The target is a sulfurtransferase TusA family protein from Thermoprotei.

Target sequence: MSSEKKRFTIDLEKEAVTCGGVVAAILTNLKRVKPGEELYVKAGEDQIKELNEILDLLNRHEIIKIITKYSDREYILMRLK

Starting nanobody, numbered sequentially along the chain: EVQLVESGGGLVQAGGSLRLSCAASGFTLSSYRTYWYRQAPGKEREWVAAILRTGGTLYADSVKGRFTISRDNSKNTVYLQMNSLKPEDTAVYYCNVDKFVGVGVYEEYWGQGTQVTVSS

Here is the predicted structure of the unmutated complex.
């Protein structure tokens, strides 16, 4: 009850424009996420390819775990390292 | 047949210790990341600890300094040593493993859980 997980949210349609791309938006937001904390990510349809590429890379390098895949554009991730 | 089987749960007094085991069969644990989760009645399942393929270990803040995750590849088993147990550690503890096997493809397995009850 008192130990609810933190969950950060990224709306990539909004933040990719500000950060200079999908990859930059995700990496910038990951800086604020500690191991064990969660990140909710939502992307536009035109961002699916970039999202898949960065999630694949982060997962392969054990930086994240994919907790929930709601769709090709909507995930809950957990920071590992 | 692929299986994860947790064991080592039970009833223990506050301040005591338990060692949980997660034994894998049908696959090699060293190719996977292994996680412990727990779920208390009426609460969401929460992450407790992880051991990465590379051997790195990670812990939730609520258990740091009290719990230790380790892997014995010769026994294809991951352990969770739980010391200084508190009533709030009472939960069903689950072993979970995952592995990336291709673009958009992940292998994930869950055990059935083992009950840990900490009495005051």
């Amino acid at each position: 009850m008192s130990s609810e997980k933190k969950r950060f949210t990224i709306d990539l349609e909004k933040e990719a424009v500000t950060c200079g791309g999908v990859v930059a938006a995700i990496l910038t937001n990951l800086k604020r996420v500690k191991p064990g904390e969660e990140l909710y990510v939502k992307a536009g349809e035109d961002q699916i390819k970039e999202l898949n590429e960065i999630l694949d890379l982060l997962n392969r390098h054990e930086i994240i775990k994919i907790i929930t895949k709601y769709s090709d554009r909507e995930y809950i991730l957990m920071r590992l390292k | 047949e692929v299986q994860l089987v947790e064991s080592g749960g039970g009833l223990v007094q506050a301040g005591g210790s338990l060692r949980l085991s997660c034994a894998a069969s049908g696959f090699t644990l060293s190719s996977y990341r292994t996680y412990w989760y727990r779920q208390a009645p009426g609460k969401e399942r929460e992450w407790v600890a992880a051991i990465l393929r590379t051997g790195g270990t990670l812990y939730a803040d609520s258990v740091k300094g009290r719990f230790t995750i380790s892997r014995d590849n010769s026994k294809n088993t991951v352990y969770l040593q739980m010391n200084s147990l508190k009533p709030e550690d009472t939960a069903v503890y689950y072993c979970n493993v995952d592995k990336f096997v291709g673009v958009g493809v992940y292998e994930e397995y869950w055990g059935q859980g083992t009950q840990v009850t900490v009495s005051s």

All structures and binding effects described here are computed, not measured.

## Design 1: positions 35 and 106

Mutating tyrosine 35 to arginine and tyrosine 106 to tryptophan is predicted to weaken binding greatly. In the parent sequence, Tyr35 rests against the target's Lys65 and Met78, and Tyr106 against its Ile66. The mutant cannot be placed reliably on the target. Arginine beside a lysine could be repelled, but the bulkier tryptophan may also contribute.

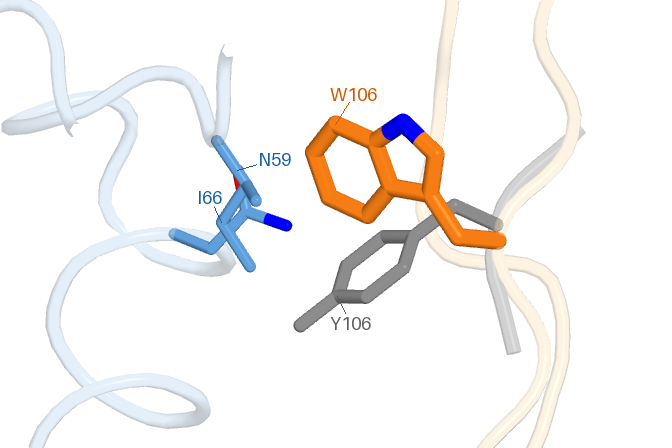
Tyrosine 106 to tryptophan, overlaid on the parent pose near target Asn59 and Ile66, with the old side chain gray, the new one orange and target residues blue. The close-ups each come from a single predicted structure, whose polar contacts are dashed; the text follows the consensus of the predictions, so the two can differ.

## Design 2: positions 58 and 100

Incorporating leucine 58 to arginine and phenylalanine 100 to tyrosine is expected to reduce affinity. Leu58 lies against the target's Leu80; arginine adds contact with its Pro35 and Lys81 and a hydrogen bond to the Leu80 backbone. Tyr100 keeps phenylalanine's contacts with target Asp56 and Arg60, reaches Asn59 and hydrogen-bonds to Asp56. However, the binder's Arg33 loses its hydrogen bonds, and placing Arg58 near a lysine may be costly.

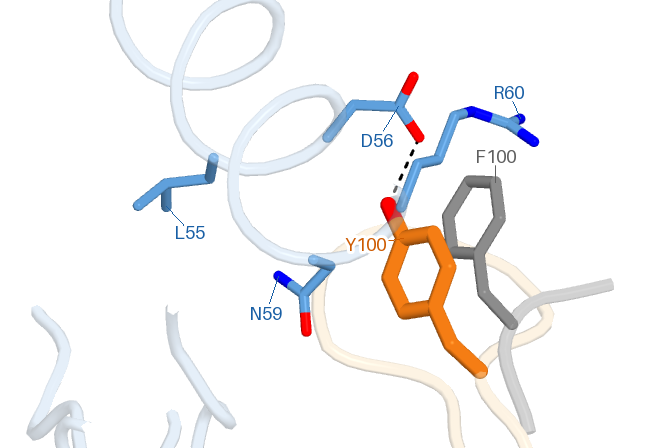
Phenylalanine 100 to tyrosine, beside target Leu55, Asp56, Asn59 and Arg60.

## Design 3: positions 58 and 100

With leucine 58 to threonine and phenylalanine 100 to tyrosine, predicted binding appears enhanced. Thr58 trades leucine's packing for a hydrogen bond to the target's Leu80 backbone and contact with its Lys81. Tyr100 and the binder's Arg33 behave as in design 2, which differs only at position 58, so a small, neutral, polar residue seems to suit this spot better than arginine. This becomes the parent sequence.

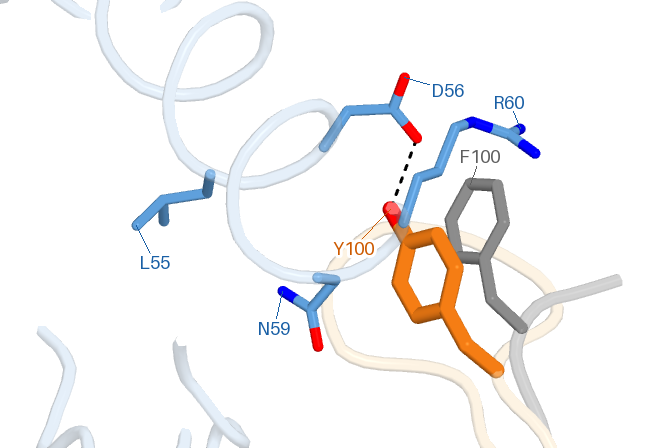
Phenylalanine 100 to tyrosine, with target Leu55, Asp56, Asn59 and Arg60.

## Design 4: positions 33 and 100

Mutating arginine 33 to glycine and tyrosine 100 to alanine is predicted to weaken binding sharply. Arg33 lies against the target's Glu62 and Leu80, whereas glycine only grazes Glu62. Alanine keeps none of Tyr100's hold on target Asp56, Asn59 and Arg60, and the binder shifts. Removing two large side chains probably leaves too little support, though their shares cannot be separated.

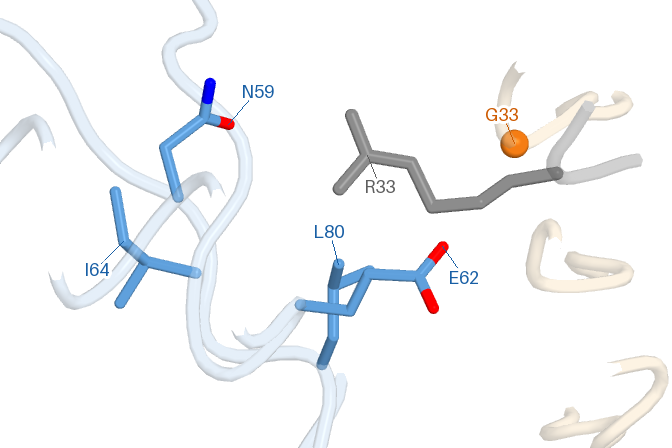
Arginine 33 to glycine, near target Asn59, Glu62, Ile64 and Leu80.

## Design 5: positions 53 and 58

Incorporating arginine 53 to leucine and threonine 58 to valine is expected to leave affinity about the same. Leu53 retains the backbone hydrogen bond to the target's Glu62 and adds side-chain contact with it. Valine resembles threonine in shape but lacks the hydroxyl, and it loses the hydrogen bond to target Leu80 and the contact with Lys81. A gain and a loss may be cancelling. The parent sequence stays.

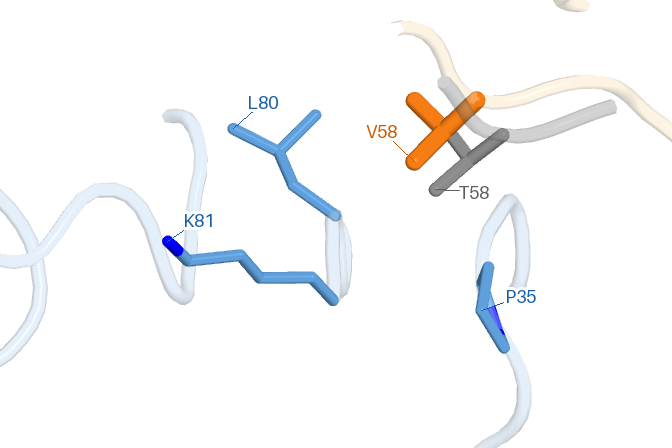
Threonine 58 to valine, near target Pro35, Leu80 and Lys81.

## Design 6: positions 58 and 106

With threonine 58 to phenylalanine and tyrosine 106 to glutamate, modelled binding appears diminished. Phe58 touches the target's Pro35 and Lys81 but gives up the hydrogen bond to Leu80. Glu106 preserves tyrosine's hydrogen bonds to target Asn59 and the Ile66 backbone, yet loses the ring's packing against Lys65 and Ile66. Either loss could account for the result.

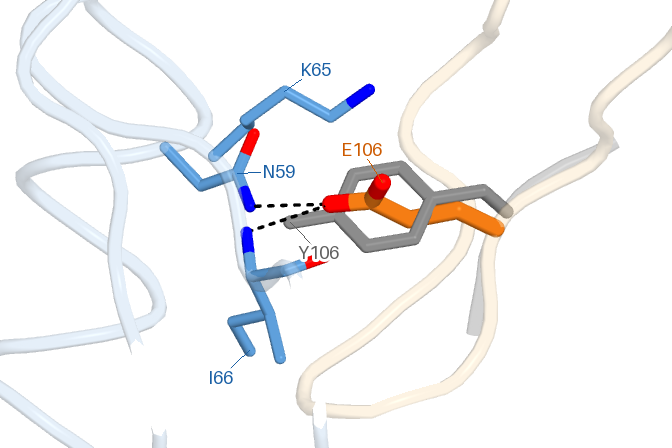
Tyrosine 106 to glutamate, beside target Asn59, Lys65 and Ile66.

## Design 7: position 58

Returning threonine 58 to leucine is predicted to weaken binding. Leucine leans on the target's Leu80 but cannot hydrogen-bond to its backbone, and the binder's Val103 loses contact with target Leu55 and Tyr75. This single mutation shows that threonine itself matters, probably through both its hydroxyl and its small size.

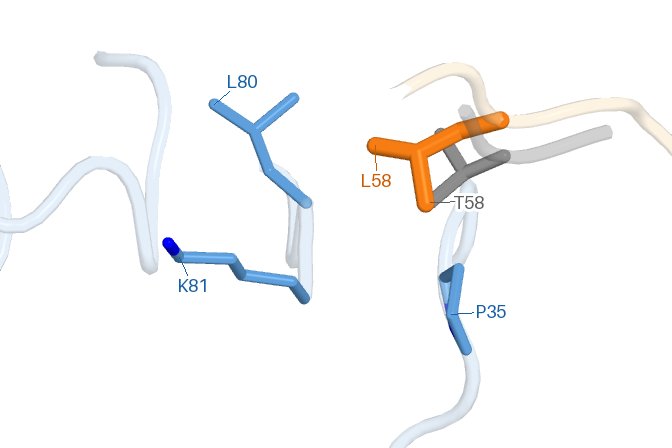
Threonine 58 to leucine, near target Pro35, Leu80 and Lys81.

## Design 8: position 53

Incorporating arginine 53 to leucine alone is expected to boost affinity. The backbone hydrogen bond to the target's Glu62 persists, and leucine now nestles against that residue. Arginine forms no salt bridge here in the parent, so little seems lost with its charge. The result also suggests that Val58 masks this benefit in design 5. Leu53 joins the parent sequence.

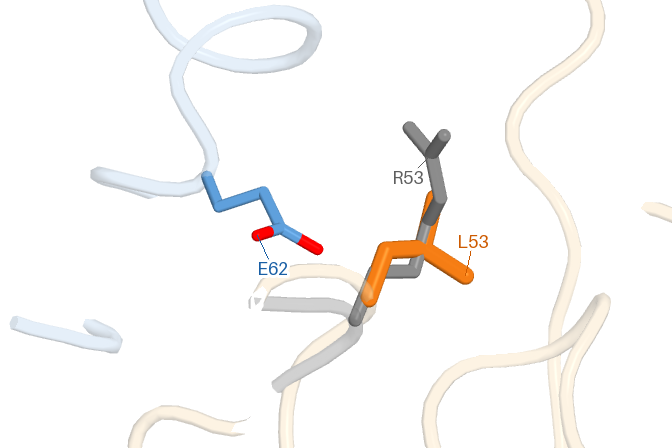
Arginine 53 to leucine, beside target Glu62.

## Design 9: positions 35 and 106

With tyrosine 35 to arginine and tyrosine 106 to methionine, predicted binding appears greatly diminished. Both tyrosines contact the target's Lys65, and Tyr106 also engages its Asn59 and Ile66. As in design 1, no dependable complex emerges. The shared Arg35 is a natural suspect, but both designs also remove Tyr106.

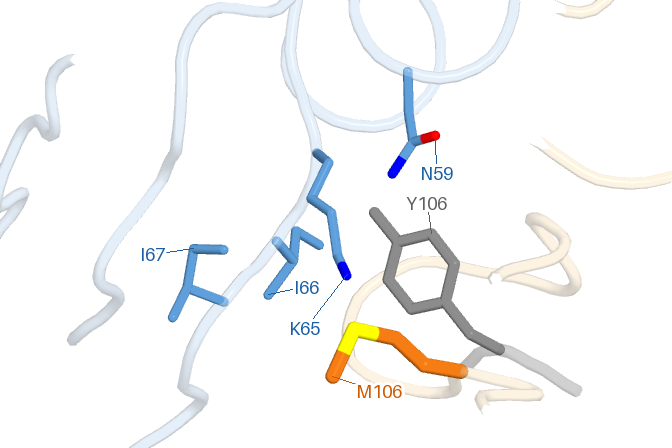
Tyrosine 106 to methionine, near target Asn59, Lys65, Ile66 and Ile67.

## Design 10: positions 53 and 98

Mutating leucine 53 to glycine and aspartate 98 to glutamate is predicted to weaken binding. Glycine keeps the backbone hydrogen bond to the target's Glu62 but has no side chain to lay against it. Glu98 maintains the salt bridge to target Lys65 and adds packing, while the binder's Tyr106 loses contact with that lysine. Losing leucine is a plausible cost, although the longer acid may also fit less well.

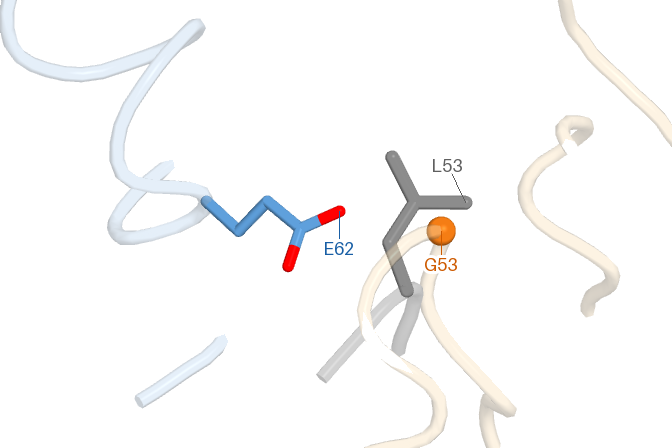
Leucine 53 to glycine, beside target Glu62.

## Design 11: positions 53 and 100

Incorporating leucine 53 to arginine and tyrosine 100 to serine is expected to reduce affinity. Arg53 contacts the target's Glu62 much as leucine does, though design 8 favors leucine. Serine hydrogen-bonds to target Asn59 but loses the bond to Asp56 and all of the ring's packing. A hydroxyl alone seems a poor substitute for tyrosine, although both mutations may contribute.

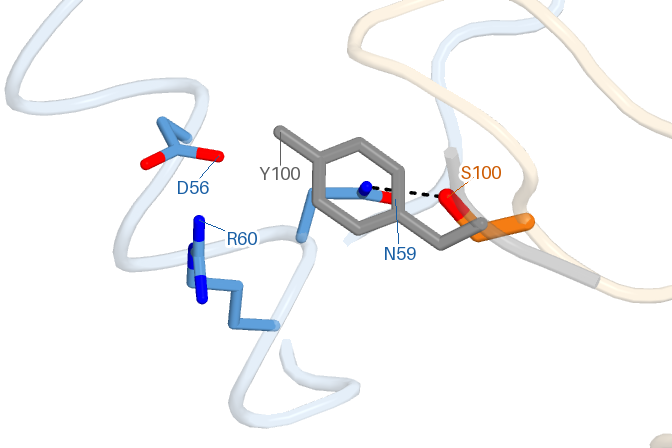
Tyrosine 100 to serine, near target Asp56, Asn59 and Arg60.

## Design 12: positions 98 and 105

With aspartate 98 to proline and valine 105 to isoleucine, modelled binding appears enhanced. Proline gives up the salt bridge and only brushes the target's Lys65. Ile105 lightly touches target Ile66, Ile67 and Thr68, where valine has no lasting contact.

These direct contacts hardly explain the gain, but the surroundings change. The binder's Tyr100 moves from target Asp56 to Ile66, and its Arg33 gains a salt bridge to Glu62 and hydrogen bonds to Asn59 and the Ile64 backbone. Proline may stiffen the CDR3 loop in a helpful shape, though neither mutation is tested alone. Both enter the parent sequence.

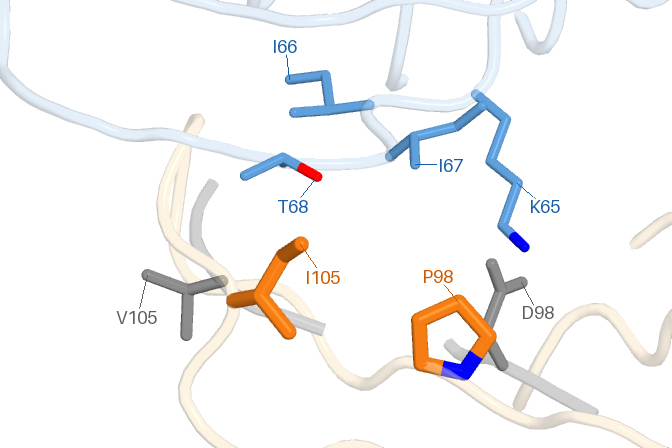
Aspartate 98 to proline and valine 105 to isoleucine, near target Lys65, Ile66, Ile67 and Thr68.

## Design 13: positions 53 and 100

Mutating leucine 53 to phenylalanine and tyrosine 100 to lysine is predicted to weaken binding greatly, and the binder finds no reliable placement. In the parent, Leu53 meets the target's Glu62, while Tyr100 lies against its Asn59 and Ile66 and hydrogen-bonds to the Ile66 backbone. Phenylalanine may be too bulky, or a flexible, charged lysine may be unable to replace the ring.

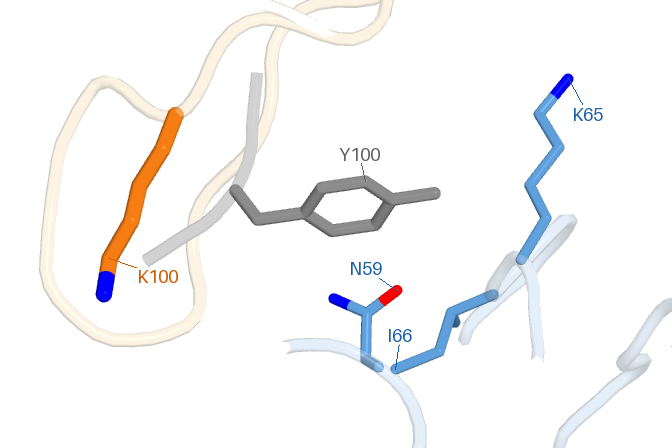
Tyrosine 100 to lysine, overlaid on the parent pose near target Asn59, Lys65 and Ile66.

## Design 14: position 100

Incorporating tyrosine 100 to arginine is expected to reduce affinity sharply. Arginine keeps no stable contact with the target, forfeiting tyrosine's hold on Asn59 and Ile66. The binder's Val103 also comes away from target Asn52, Leu55 and Asp56. This single mutation suggests that the ring both fills a partly hydrophobic site and supports the neighboring loop.

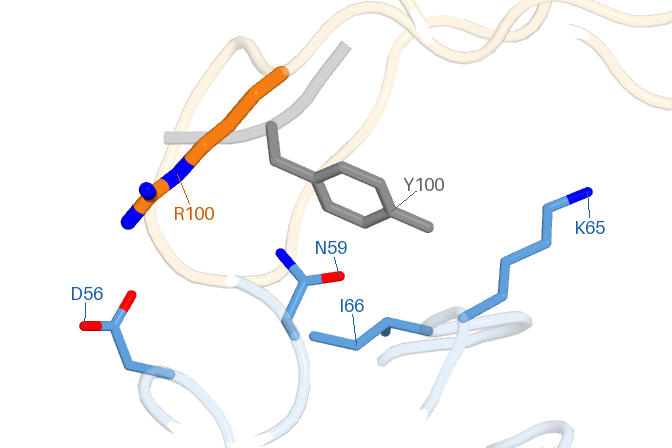
Tyrosine 100 to arginine, near target Asp56, Asn59, Lys65 and Ile66.

## Design 15: positions 96 and 104

With asparagine 96 to histidine and glycine 104 to aspartate, predicted binding appears essentially unaffected. Histidine preserves the hydrogen bond to the target's Lys65. Asp104 forms a salt bridge with target Lys69, which glycine only skims. Water may compete for these charges, leaving little net benefit. Neither mutation is kept.

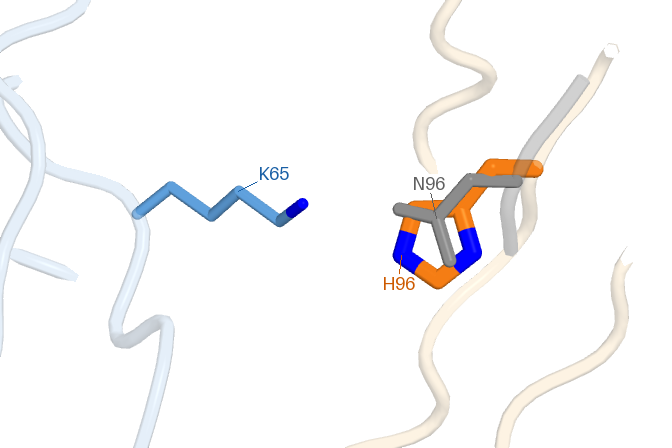
Asparagine 96 to histidine, beside target Lys65.

## Design 16: position 98

Mutating proline 98 to leucine is predicted to weaken binding. Leucine makes fuller contact with the target's Lys65, but the binder's Val103 loses target Leu55 and Ile66. This fits the idea that proline helps by shaping the loop more than by touching the target.

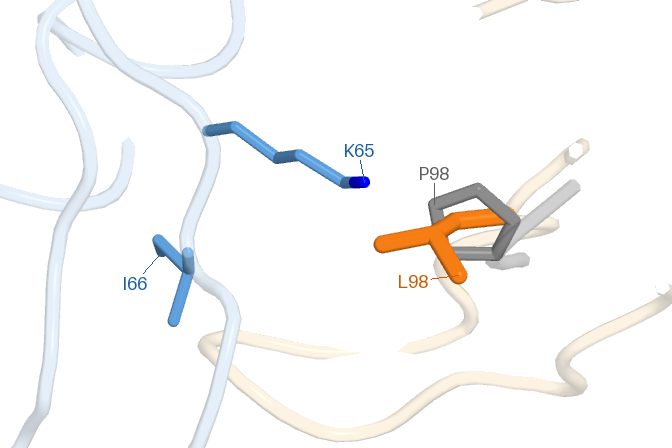
Proline 98 to leucine, near target Lys65 and Ile66.

## Design 17: positions 50 and 102

Incorporating alanine 50 to phenylalanine and glycine 102 to arginine is expected to reduce affinity greatly. Phe50 presses against the target's Met78 and Leu80, where alanine just reaches Leu80. Arg102 only grazes target Asp56, while glycine lightly touches Asp56 and Asn59. The binder's Arg33 and Arg45 lose hydrogen bonds, and its Trp47 leaves target Pro35, so the added bulk may unseat the interface.

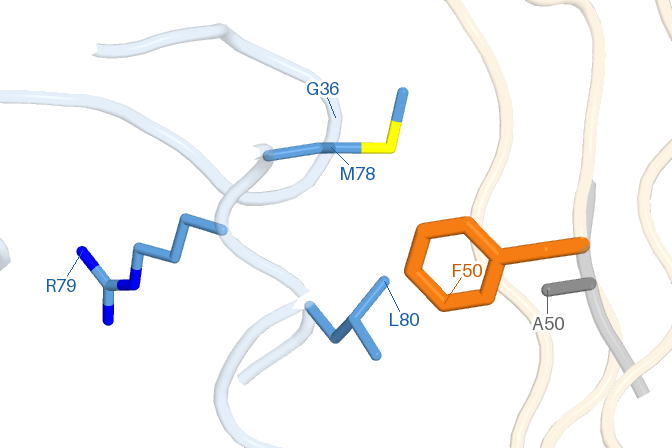
Alanine 50 to phenylalanine, near target Gly36, Met78, Arg79 and Leu80.

## Design 18: positions 53 and 102

With leucine 53 to proline and glycine 102 to tyrosine, modelled binding appears greatly diminished, and no trustworthy pose is found. Proline lacks a backbone NH and could disrupt the hydrogen bond Leu53 makes to the target's Glu62. Tyrosine may crowd the space glycine occupies near target Asp56 and Asn59. Either could be responsible.

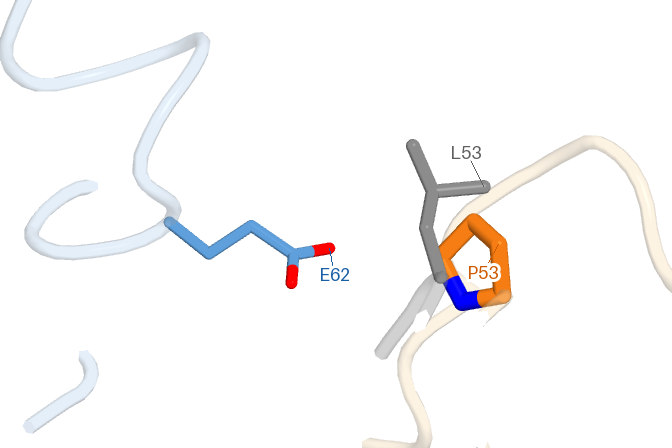
Leucine 53 to proline, overlaid on the parent pose beside target Glu62.

## The final sequence

The best overall is design 12, which carries Leu53, Thr58, Pro98, Tyr100 and Ile105. It has a confidently modelled interface and is predicted to bind far better than the starting nanobody.

Final sequence: EVQLVESGGGLVQAGGSLRLSCAASGFTLSSYRTYWYRQAPGKEREWVAAILLTGGTTYADSVKGRFTISRDNSKNTVYLQMNSLKPEDTAVYYCNVPKYVGVGIYEEYWGQGTQVTVSS

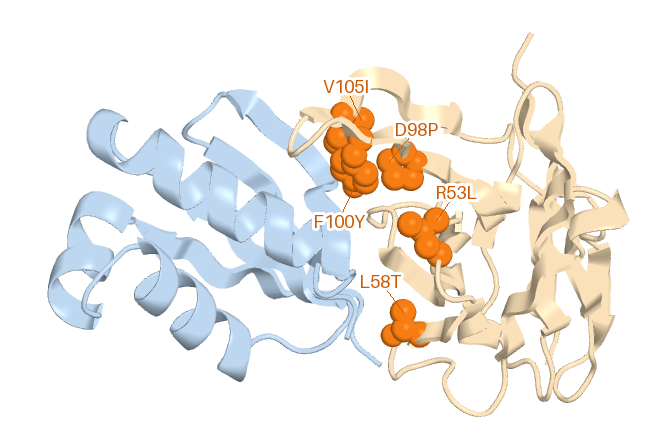
The final complex, with the target pale blue, the binder pale orange and side chains that differ from the start shown as orange spheres.

## What this target wants

The predictions favor a binder that covers the target's Asn59, Glu62, Lys65, Ile66 and Leu80 with a mix of close packing and hydrogen bonds. On the binder, they favor tyrosine at 100 against Asn59 and Ile66, leucine at 53 against Glu62, and a small hydroxyl-bearing threonine at 58 for the Leu80 backbone. Proline at 98, alongside Ile105, appears to position the loop from which Val103 reaches target Leu55, Ile66 and Tyr75.

The binder's Arg33 pairs with target Glu62, its Tyr35, Tyr37 and Asn96 surround Lys65, and its Trp47 covers Pro35, Gly36 and Met78, although none is tested alone.

The predictions disfavor basic residues at 100, and larger or purely hydrophobic ones at 58. On evidence from paired mutations only, they also argue against shrinking 33 or 100, arginine at 35, replacing Tyr106, glycine, proline or phenylalanine at 53, and bulk at 50 or 102. An added contact or salt bridge does not by itself improve predicted binding, particularly when neighboring residues lose their hold.